# Minibinder mutations against a 9.1 kDa Carnobacterium protein

The target is the uncharacterized 9.1 kDa protein in the BM1 immunity protein 3' region of Carnobacterium maltaromaticum.

Target sequence: MATITDLLNDLKIDLGNESLQNVLENYLEELEQANAAVPIILGRMNIDISTAIRKDGVTLSEIQSKKLKELISISYIKYGY

Starting binder: SALEEAEAQLWVELFIDLNEDFAPIYNKIIKGYEKKVAKLDDGDEEEEEKLENEAADEVKKAVRKLVKKYDKIFEKEKKKLKQ

The two are predicted to dock like this:
């Protein structure tokens, strides 16, 4: 079964962008450590992903955009948003 | 298909817009949580966890409202792609 961690790993590999890869790696580590409530971690992750795309000029391919959409949609459903 | 590509790009743009609205709300919630934790005695892990869960609930509620808003916008903008 695909998990948020599995999808983050897939998206990281496909993005090919160092800045976004670093954001995702940090959040994978934080989720594994369970040091904060998940909605707080995911909220910060989504803001940081959004910032990286807009401010750092990250351009997503069609495939990357669809994978990001799937990741965000699953996280919203799974965590009761 | 070209339509599916346009819809994926539209979704990403709206995700960015959603998070622009969300960021100040999120930051206010976290600052409120941090202020409450700063008033606790050192090592009061039970109360800190309670406050964290309350902040997490506030985050969830804020996200739900924004998702409802942007879902409506997404459906409206998708119709324009067909025209």
């Amino acid at each position: 079964m695909a998990t948020i961690t599995d999808l983050l790993n897939d998206l990281k590999i496909d993005l090919g962008n160092e800045s976004l890869q670093n954001v995702l790696e940090n959040y994978l580590e934080e989720l594994e450590q369970a040091n904060a409530a998940v909605p707080i971690i995911l909220g910060r992750m989504n803001i940081d992903i959004s910032t990286a795309i807009r401010k750092d000029g990250v351009t997503l391919s069609e495939i990357q955009s669809k994978k990001l959409k799937e990741l965000i949609s699953i996280s919203y459903i799974k965590y009761g948003y | 298909s070209a339509l599916e590509e346009a819809e994926a790009q539209l979704w990403v743009e709206l995700f960015i817009d959603l998070n622009e609205d969300f960021a100040p709300i999120y930051n206010k919630i976290i600052k409120g949580y941090e202020k409450k934790v700063a008033k606790l005695d050192d090592g009061d892990e039970e109360e800190e966890e309670k406050l964290e869960n309350e902040a997490a609930d506030e985050v969830k509620k804020a996200v739900r409202k924004l998702v409802k808003k942007y879902d409506k916008i997404f459906e409206k903008e998708k119709k324009k792609l067909k025209q």

All structures and binding effects described here come from computation, and none has been measured.

## K60M + V67N + F74Y

All three sites lie on binder helix 2: K60 rests against target P39 and Y81, V67 meets target Y76, and F74 grazes target K69. Predicted binding is essentially unchanged, and the starting design remains the reference. M60 adds target Y79 and N67 hydrogen-bonds to target Y76, but the salt bridge from binder E4 to target K66 disappears, so gains and losses may cancel.

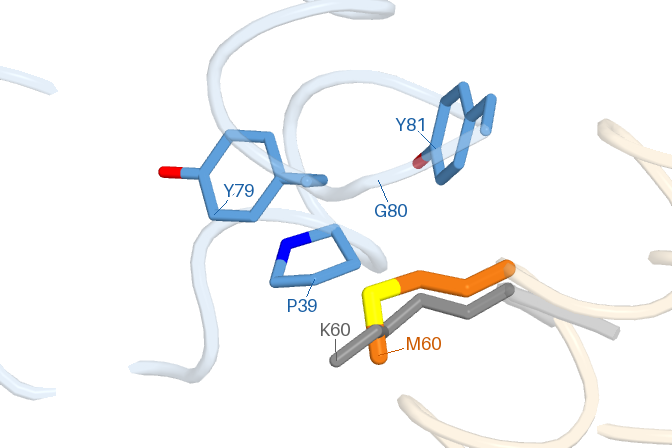
K60M is shown with the old side chain in gray, the new one in orange, and target P39, Y79, G80 and Y81 in blue. These views use one predicted model apiece and draw its polar contacts as dashes; some don't hold up in repeat predictions, and the text doesn't count them.

## I16V + F22M + K60M

On binder helix 1, I16 touches target I53 and R54, and F22 covers target G43 and I47; K60 lies against target P39 and Y81. The mutant scores about level with the reference and is dropped. V16 keeps its partners and adds target S50, M60 keeps both of its own, and M22 only brushes target I47. Retaining nonpolar side chains may explain the tolerance.

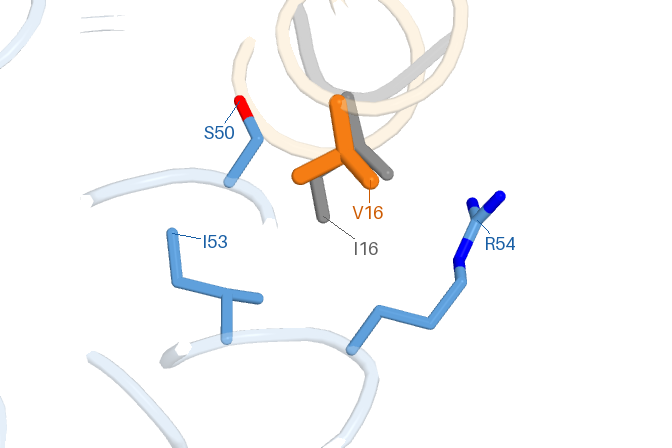
I16V is shown with target S50, I53 and R54.

## W11I + L18F

In binder helix 1, W11 spans target L68, K69 and I72, while L18 just reaches target Y76. Predicted binding is reduced, so the reference stands. I11 retains only target K69, and F18 settles against target Y76. Lost coverage at 11 or extra bulk at 18 could be responsible, but the two are not separated.

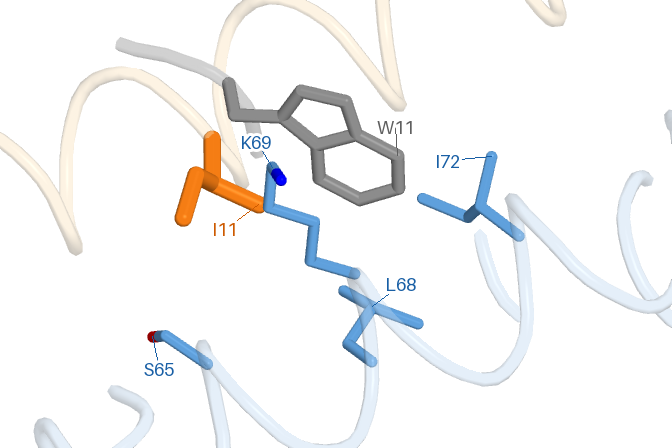
W11I is shown with target S65, L68, K69 and I72.

## V59I + V67N + F74Y

Binder V59, on helix 2, makes only glancing contact with target P39 and Y81; V67 meets target Y76 and F74 grazes target K69. This mutant scores above the reference and replaces it. I59 now sits against target P39 and I40, N67 stays on target Y76, and Y74 engages target K69. The extra carbon of isoleucine plausibly fills a nonpolar gap. The other two mutations gave no gain alongside K60M, which points toward V59I without isolating it.

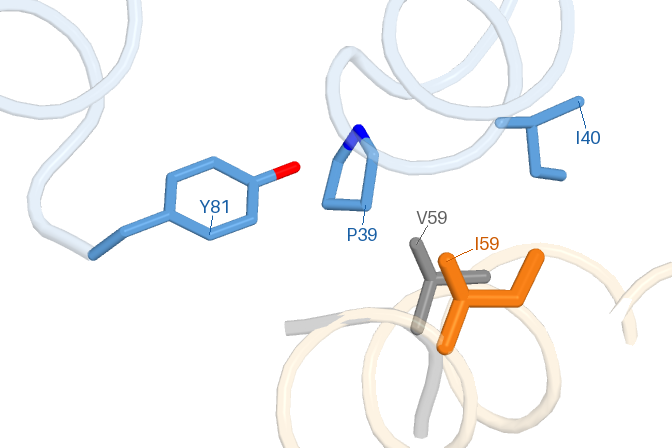
V59I is shown with target P39, I40 and Y81.

## I16D + E52S + I59W

Binder I16 contacts target I53 and R54. On helix 2, E52 touches target A37 and I40 and hydrogen-bonds to the A37 backbone, while I59 covers target P39 and I40. Predicted binding is greatly reduced, and the mutant is discarded. It cannot be placed reliably on the target, so its contacts are unknown. A charge beside a nonpolar patch, a side chain too short for the backbone bond and an oversized ring are all possible causes.

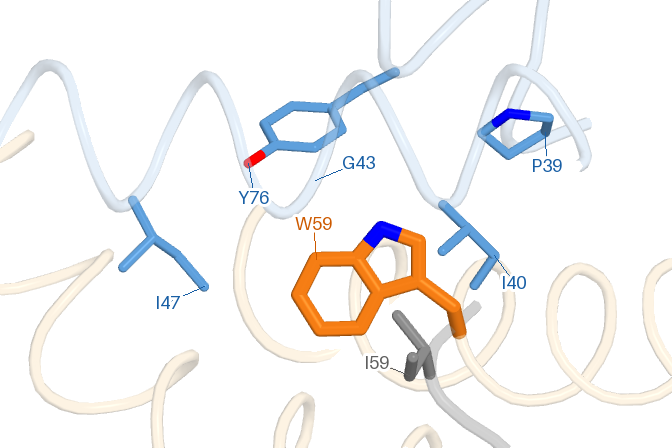
I59W is shown with target P39, I40, G43, I47 and Y76.

## F22M + K60M + V63G

Binder F22 covers target G43 and I47. K60 touches target G80 and Y81 and hydrogen-bonds to the target Y79 backbone, and V63, a turn further along helix 2, meets target Y76 and Y81. Predicted binding is improved, making this the new reference.

G63 hardly reaches the target, but M22 now contacts target Y76, and M60 contacts target P39, Y76 and K78. Removing the valine may make room for the Y76 ring between two flexible methionines. Both methionines appeared earlier without a gain, though in a different background, so the credit belongs to the combination.

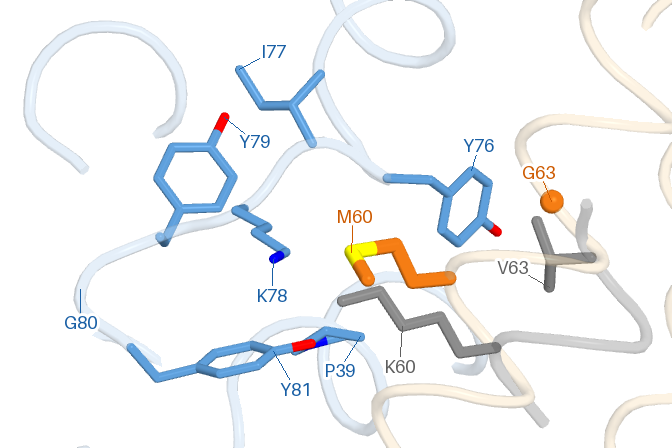
K60M + V63G is shown with target P39 and Y76 through Y81.

## V12Y + D71Q

Binder V12, on helix 1, rests on target L60, and D71, on helix 2, forms a salt bridge with target K69. The pair scores far below the reference and is rejected. Y12 reaches target I53, L60 and L68 and hydrogen-bonds to the target V58 backbone, while Q71 has no lasting partner. Binder A8 also loses its hold on target E62 and S65. Despite its added contacts, the tyrosine may displace the start of helix 1, and losing the salt bridge may compound the cost.

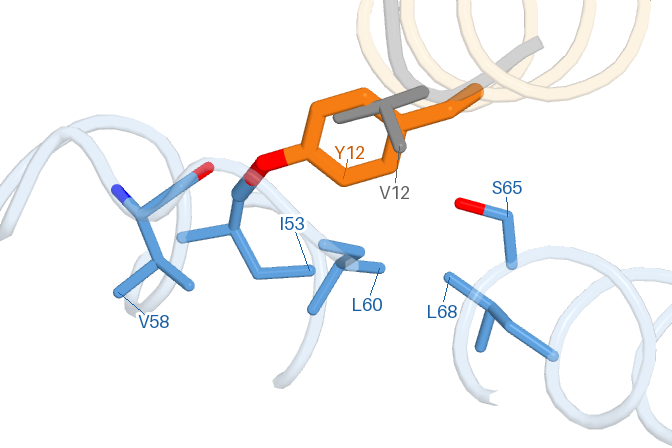
V12Y is shown with target I53, V58, L60, S65 and L68.

## K31A + N53D + E58Q

Binder K31 on helix 1 and E58 on helix 2 have no regular partner on the target, and N53 skims target A37. Predicted binding is about the same, and the reference is kept. None of the new residues engages the target consistently, which probably explains why their altered charges matter little.

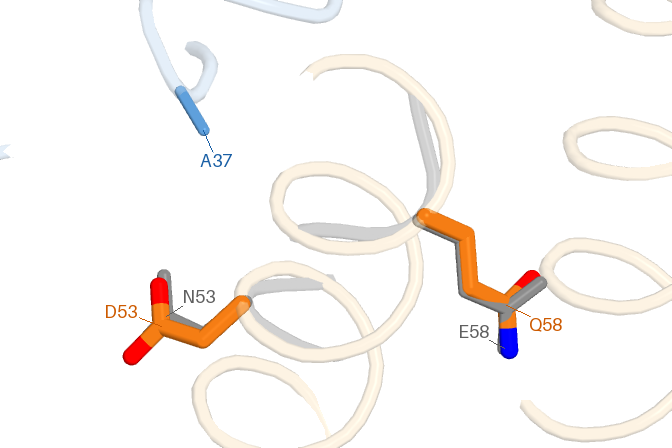
N53D + E58Q is shown with target A37.

## E4L + W11Y + R64W

Near the start of helix 1, binder E4 sits against the similarly charged target E62. W11 touches target K69 and I72, and R64, on helix 2, contacts target Y76 and hydrogen-bonds to its backbone. The mutant scores alongside the reference and is not adopted. L4 stays on target E62, Y11 meets target L68 and K69, and W64 meets target Y76 and K78. Any relief of repulsion may be offset by the backbone bonds lost at binder positions 64 and 67.

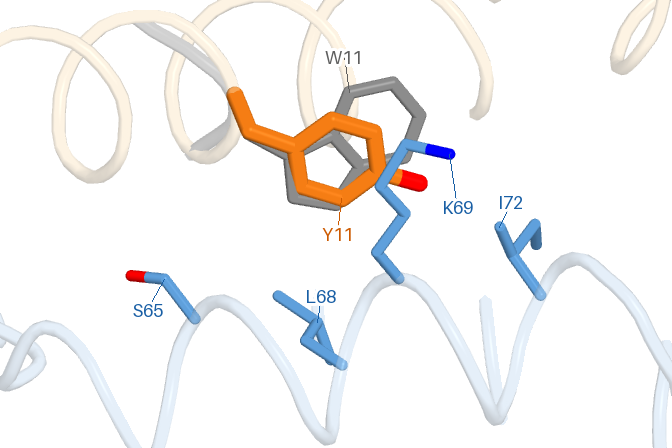
W11Y is shown with target S65, L68, K69 and I72.

## I16F + M60I + Y74E

Binder I16 touches target R54, M60 lies against target P39, Y76 and K78, and Y74 leans on target K69. Predicted binding shows no clear change, so the reference holds. F16 adds target I53, I60 adds target Y81, and E74 forms a salt bridge with target K69. Contacts lost at binder E4, A8 and V12 may balance these additions.

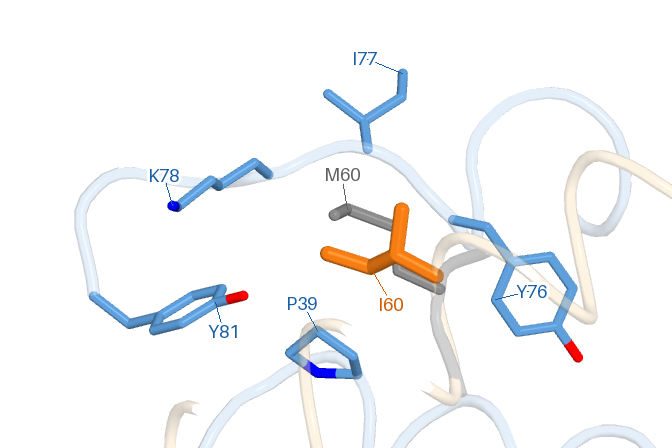
M60I is shown with target P39, Y76, I77, K78 and Y81.

## W11D + N19E + N67F

Binder W11 contacts target K69 and I72, and N19, midway along helix 1, nestles against target N46, I47 and S50. N67 touches target I72 and hydrogen-bonds to its backbone. The mutant scores below the reference and is set aside. D11 keeps only target K69, E19 trades target I47 for a hydrogen bond to target Y76, and F67 spreads over target K69, I72, S73 and I77 without the backbone bond. Stripping water from two new carboxylates near nonpolar surface is a plausible cost.

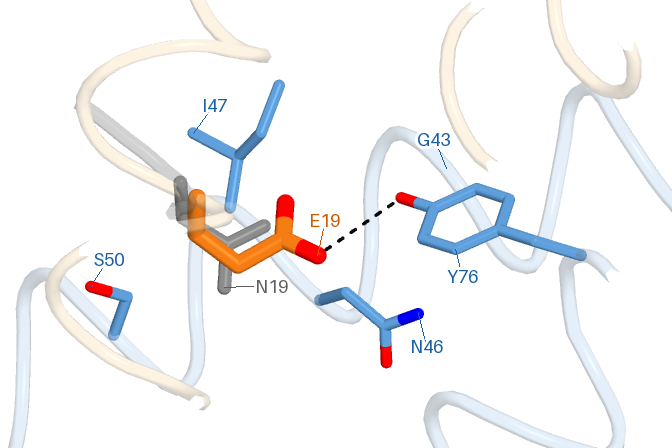
N19E is shown with target G43, N46, I47, S50 and Y76.

## E4H + R64M

Binder E4 adjoins target E62, and R64 both contacts target Y76 and bonds to its backbone. Predicted binding is effectively unchanged, and neither mutation is kept. H4 and M64 retain the same partners, without the charge repulsion or the hydrogen bond. Either both interactions are minor or their effects cancel.

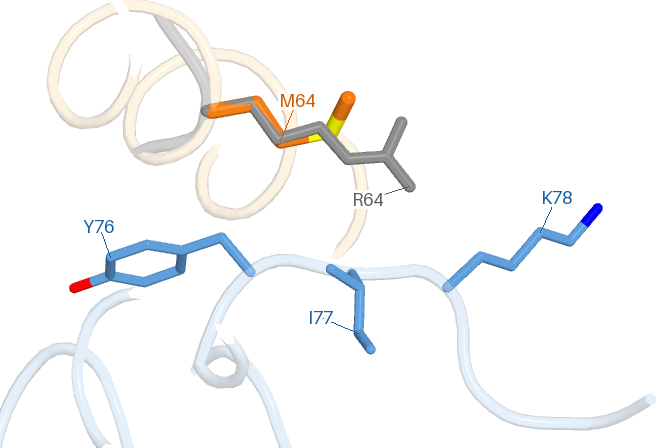
R64M is shown with target Y76, I77 and K78.

## E34Y + E49K + N67L

Binder E34 on helix 1 and E49 on helix 2 make no persistent contact with the target, whereas N67 bonds to the backbone of target I72. Predicted binding is sharply reduced, leaving the reference in place. No dependable bound arrangement emerges, so contacts cannot explain the loss. Replacing two glutamates might disturb the binder's own fold or charge balance.

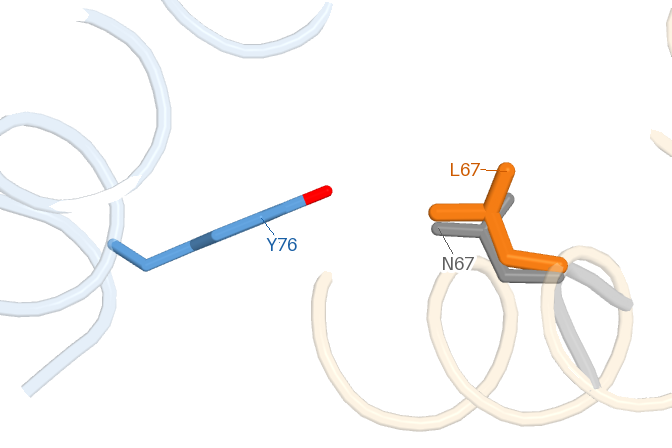
N67L is shown with target Y76, with the old binder laid onto the new pose.

## W11Y + D57A + N67L

Binder W11 touches target K69 and I72, D57 on helix 2 has no stable partner, and N67 bonds to the target I72 backbone. This combination scores about even with the reference and is not carried forward. Y11 meets target L68 and K69, A57 grazes target Y81, and L67 lies against target S73 and I77, perhaps compensating for the lost bond. Leucine is tolerated here, so the previous loss more likely involves E34Y or E49K, alone or in combination with N67L.

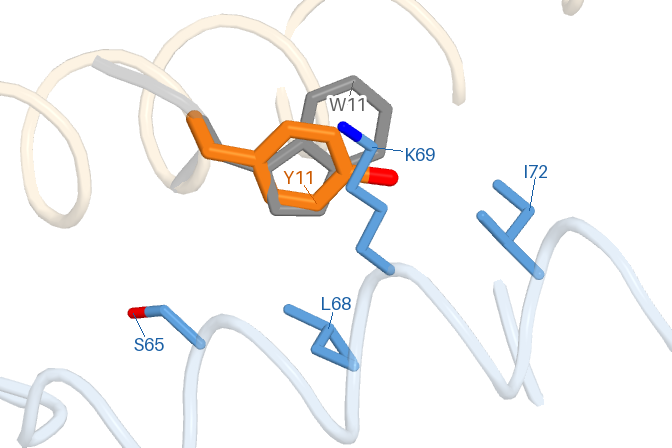
W11Y is shown beside target S65, L68, K69 and I72.

## E4D + I59L

Binder E4 sits by target E62, and I59 contacts target P39, I40 and Y76. Predicted binding holds steady, and the reference stays. D4 still puts a negative charge next to target E62, while L59 keeps target P39 and I40 but loses Y76. Covering P39 and I40 with a medium-sized aliphatic side chain appears sufficient.

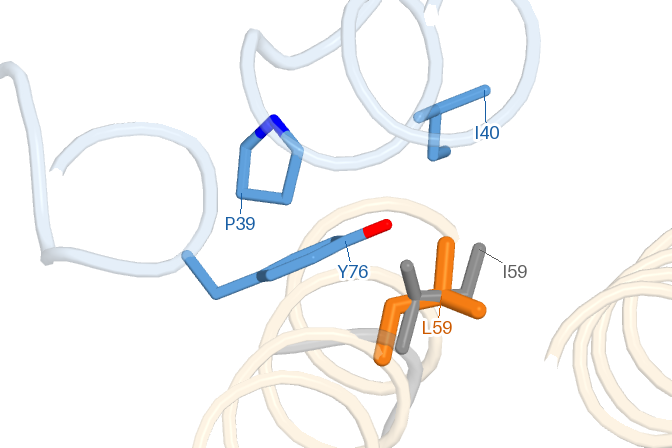
I59L is shown with target P39, I40 and Y76.

## E4D + A56S + N67M

Binder E4 neighbors target E62, A56 on helix 2 rests on target P39, and N67 bonds to the target I72 backbone. The mutant roughly ties with the reference and is passed over. D4 and S56 keep the same partners, and M67 touches target I72 and S73. The hydrogen bond from position 67 again seems replaceable by side-chain contact.

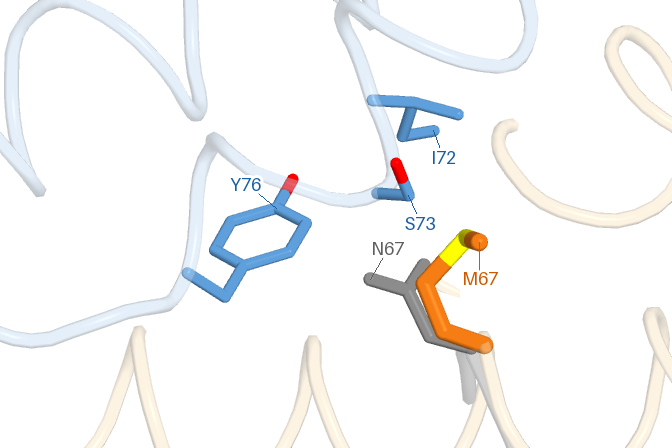
N67M is shown with target I72, S73 and Y76.

## W11I + I16V

Binder W11 lies across target K69 and I72, and I16 touches target R54. Predicted binding is slightly improved, and the mutant becomes the reference. I11 contacts target S65 and K69, while V16 reaches target I53 as well as R54. Smaller branched side chains may let helix 1 sit a little more snugly, though neither mutation is isolated. The earlier loss with W11I may therefore reflect L18F or the different background.

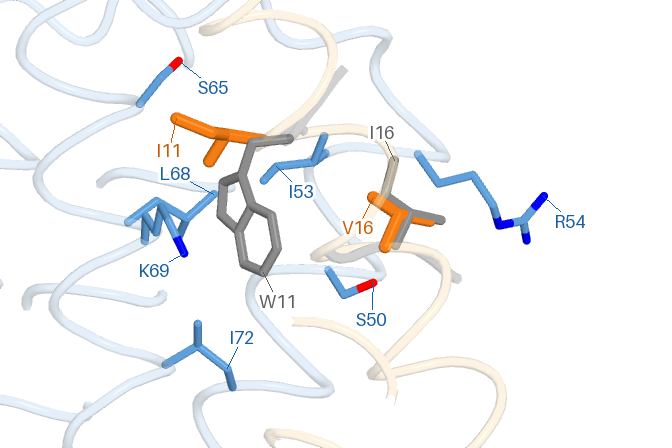
W11I + I16V is shown with target S50, I53, R54, S65, L68, K69 and I72.

## W11I + I16V + F22M + V59I + K60M + V63G + V67N + F74Y

This last reference is the best design overall. It scores far above the starting binder, and its interface is predicted with confidence.

Final binder: SALEEAEAQLIVELFVDLNEDMAPIYNKIIKGYEKKVAKLDDGDEEEEEKLENEAADEIMKAGRKLNKKYDKIYEKEKKKLKQ

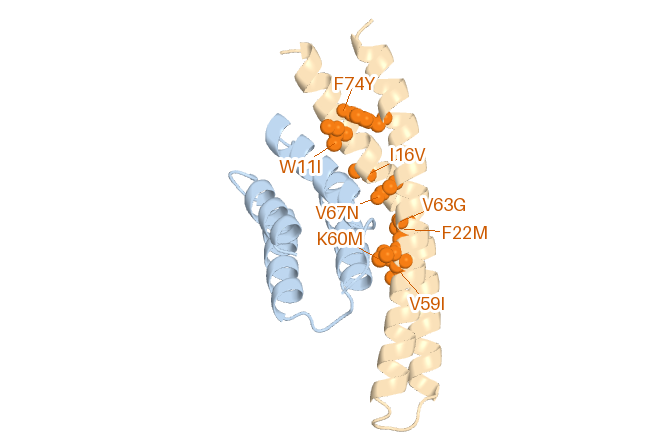
The whole final complex is shown with the target in pale blue, the binder in pale orange, and side chains that differ from the start as orange spheres.

The predictions favor a largely nonpolar binder face built from two helices. On helix 1, F15 lies among target I49, I53, L68 and I72, and Y26 covers target I40, G43, R44 and I47. Neither is mutated, so the case for these aromatics rests on contacts alone. Around them, the favored pattern is compact branched residues at 11, 12 and 16, a neutral asparagine at 19 and methionine at 22.

On helix 2, the predictions favor isoleucine or leucine at 59 against target P39 and I40, and M60 with G63, which together with M22 appear to accommodate target Y76. Binder E52, bonded to the target A37 backbone, and D71, paired with target K69, are prudent to keep. Binder positions 4, 64, 67 and 74 accept varied side chains.

The changes to avoid are large aromatics at binder 12 or 59, acidic residues at 11, 16 or 19, and E34Y with E49K; L18F also deserves caution. Each appears only in a combination that reduces predicted binding, so its individual cost remains uncertain.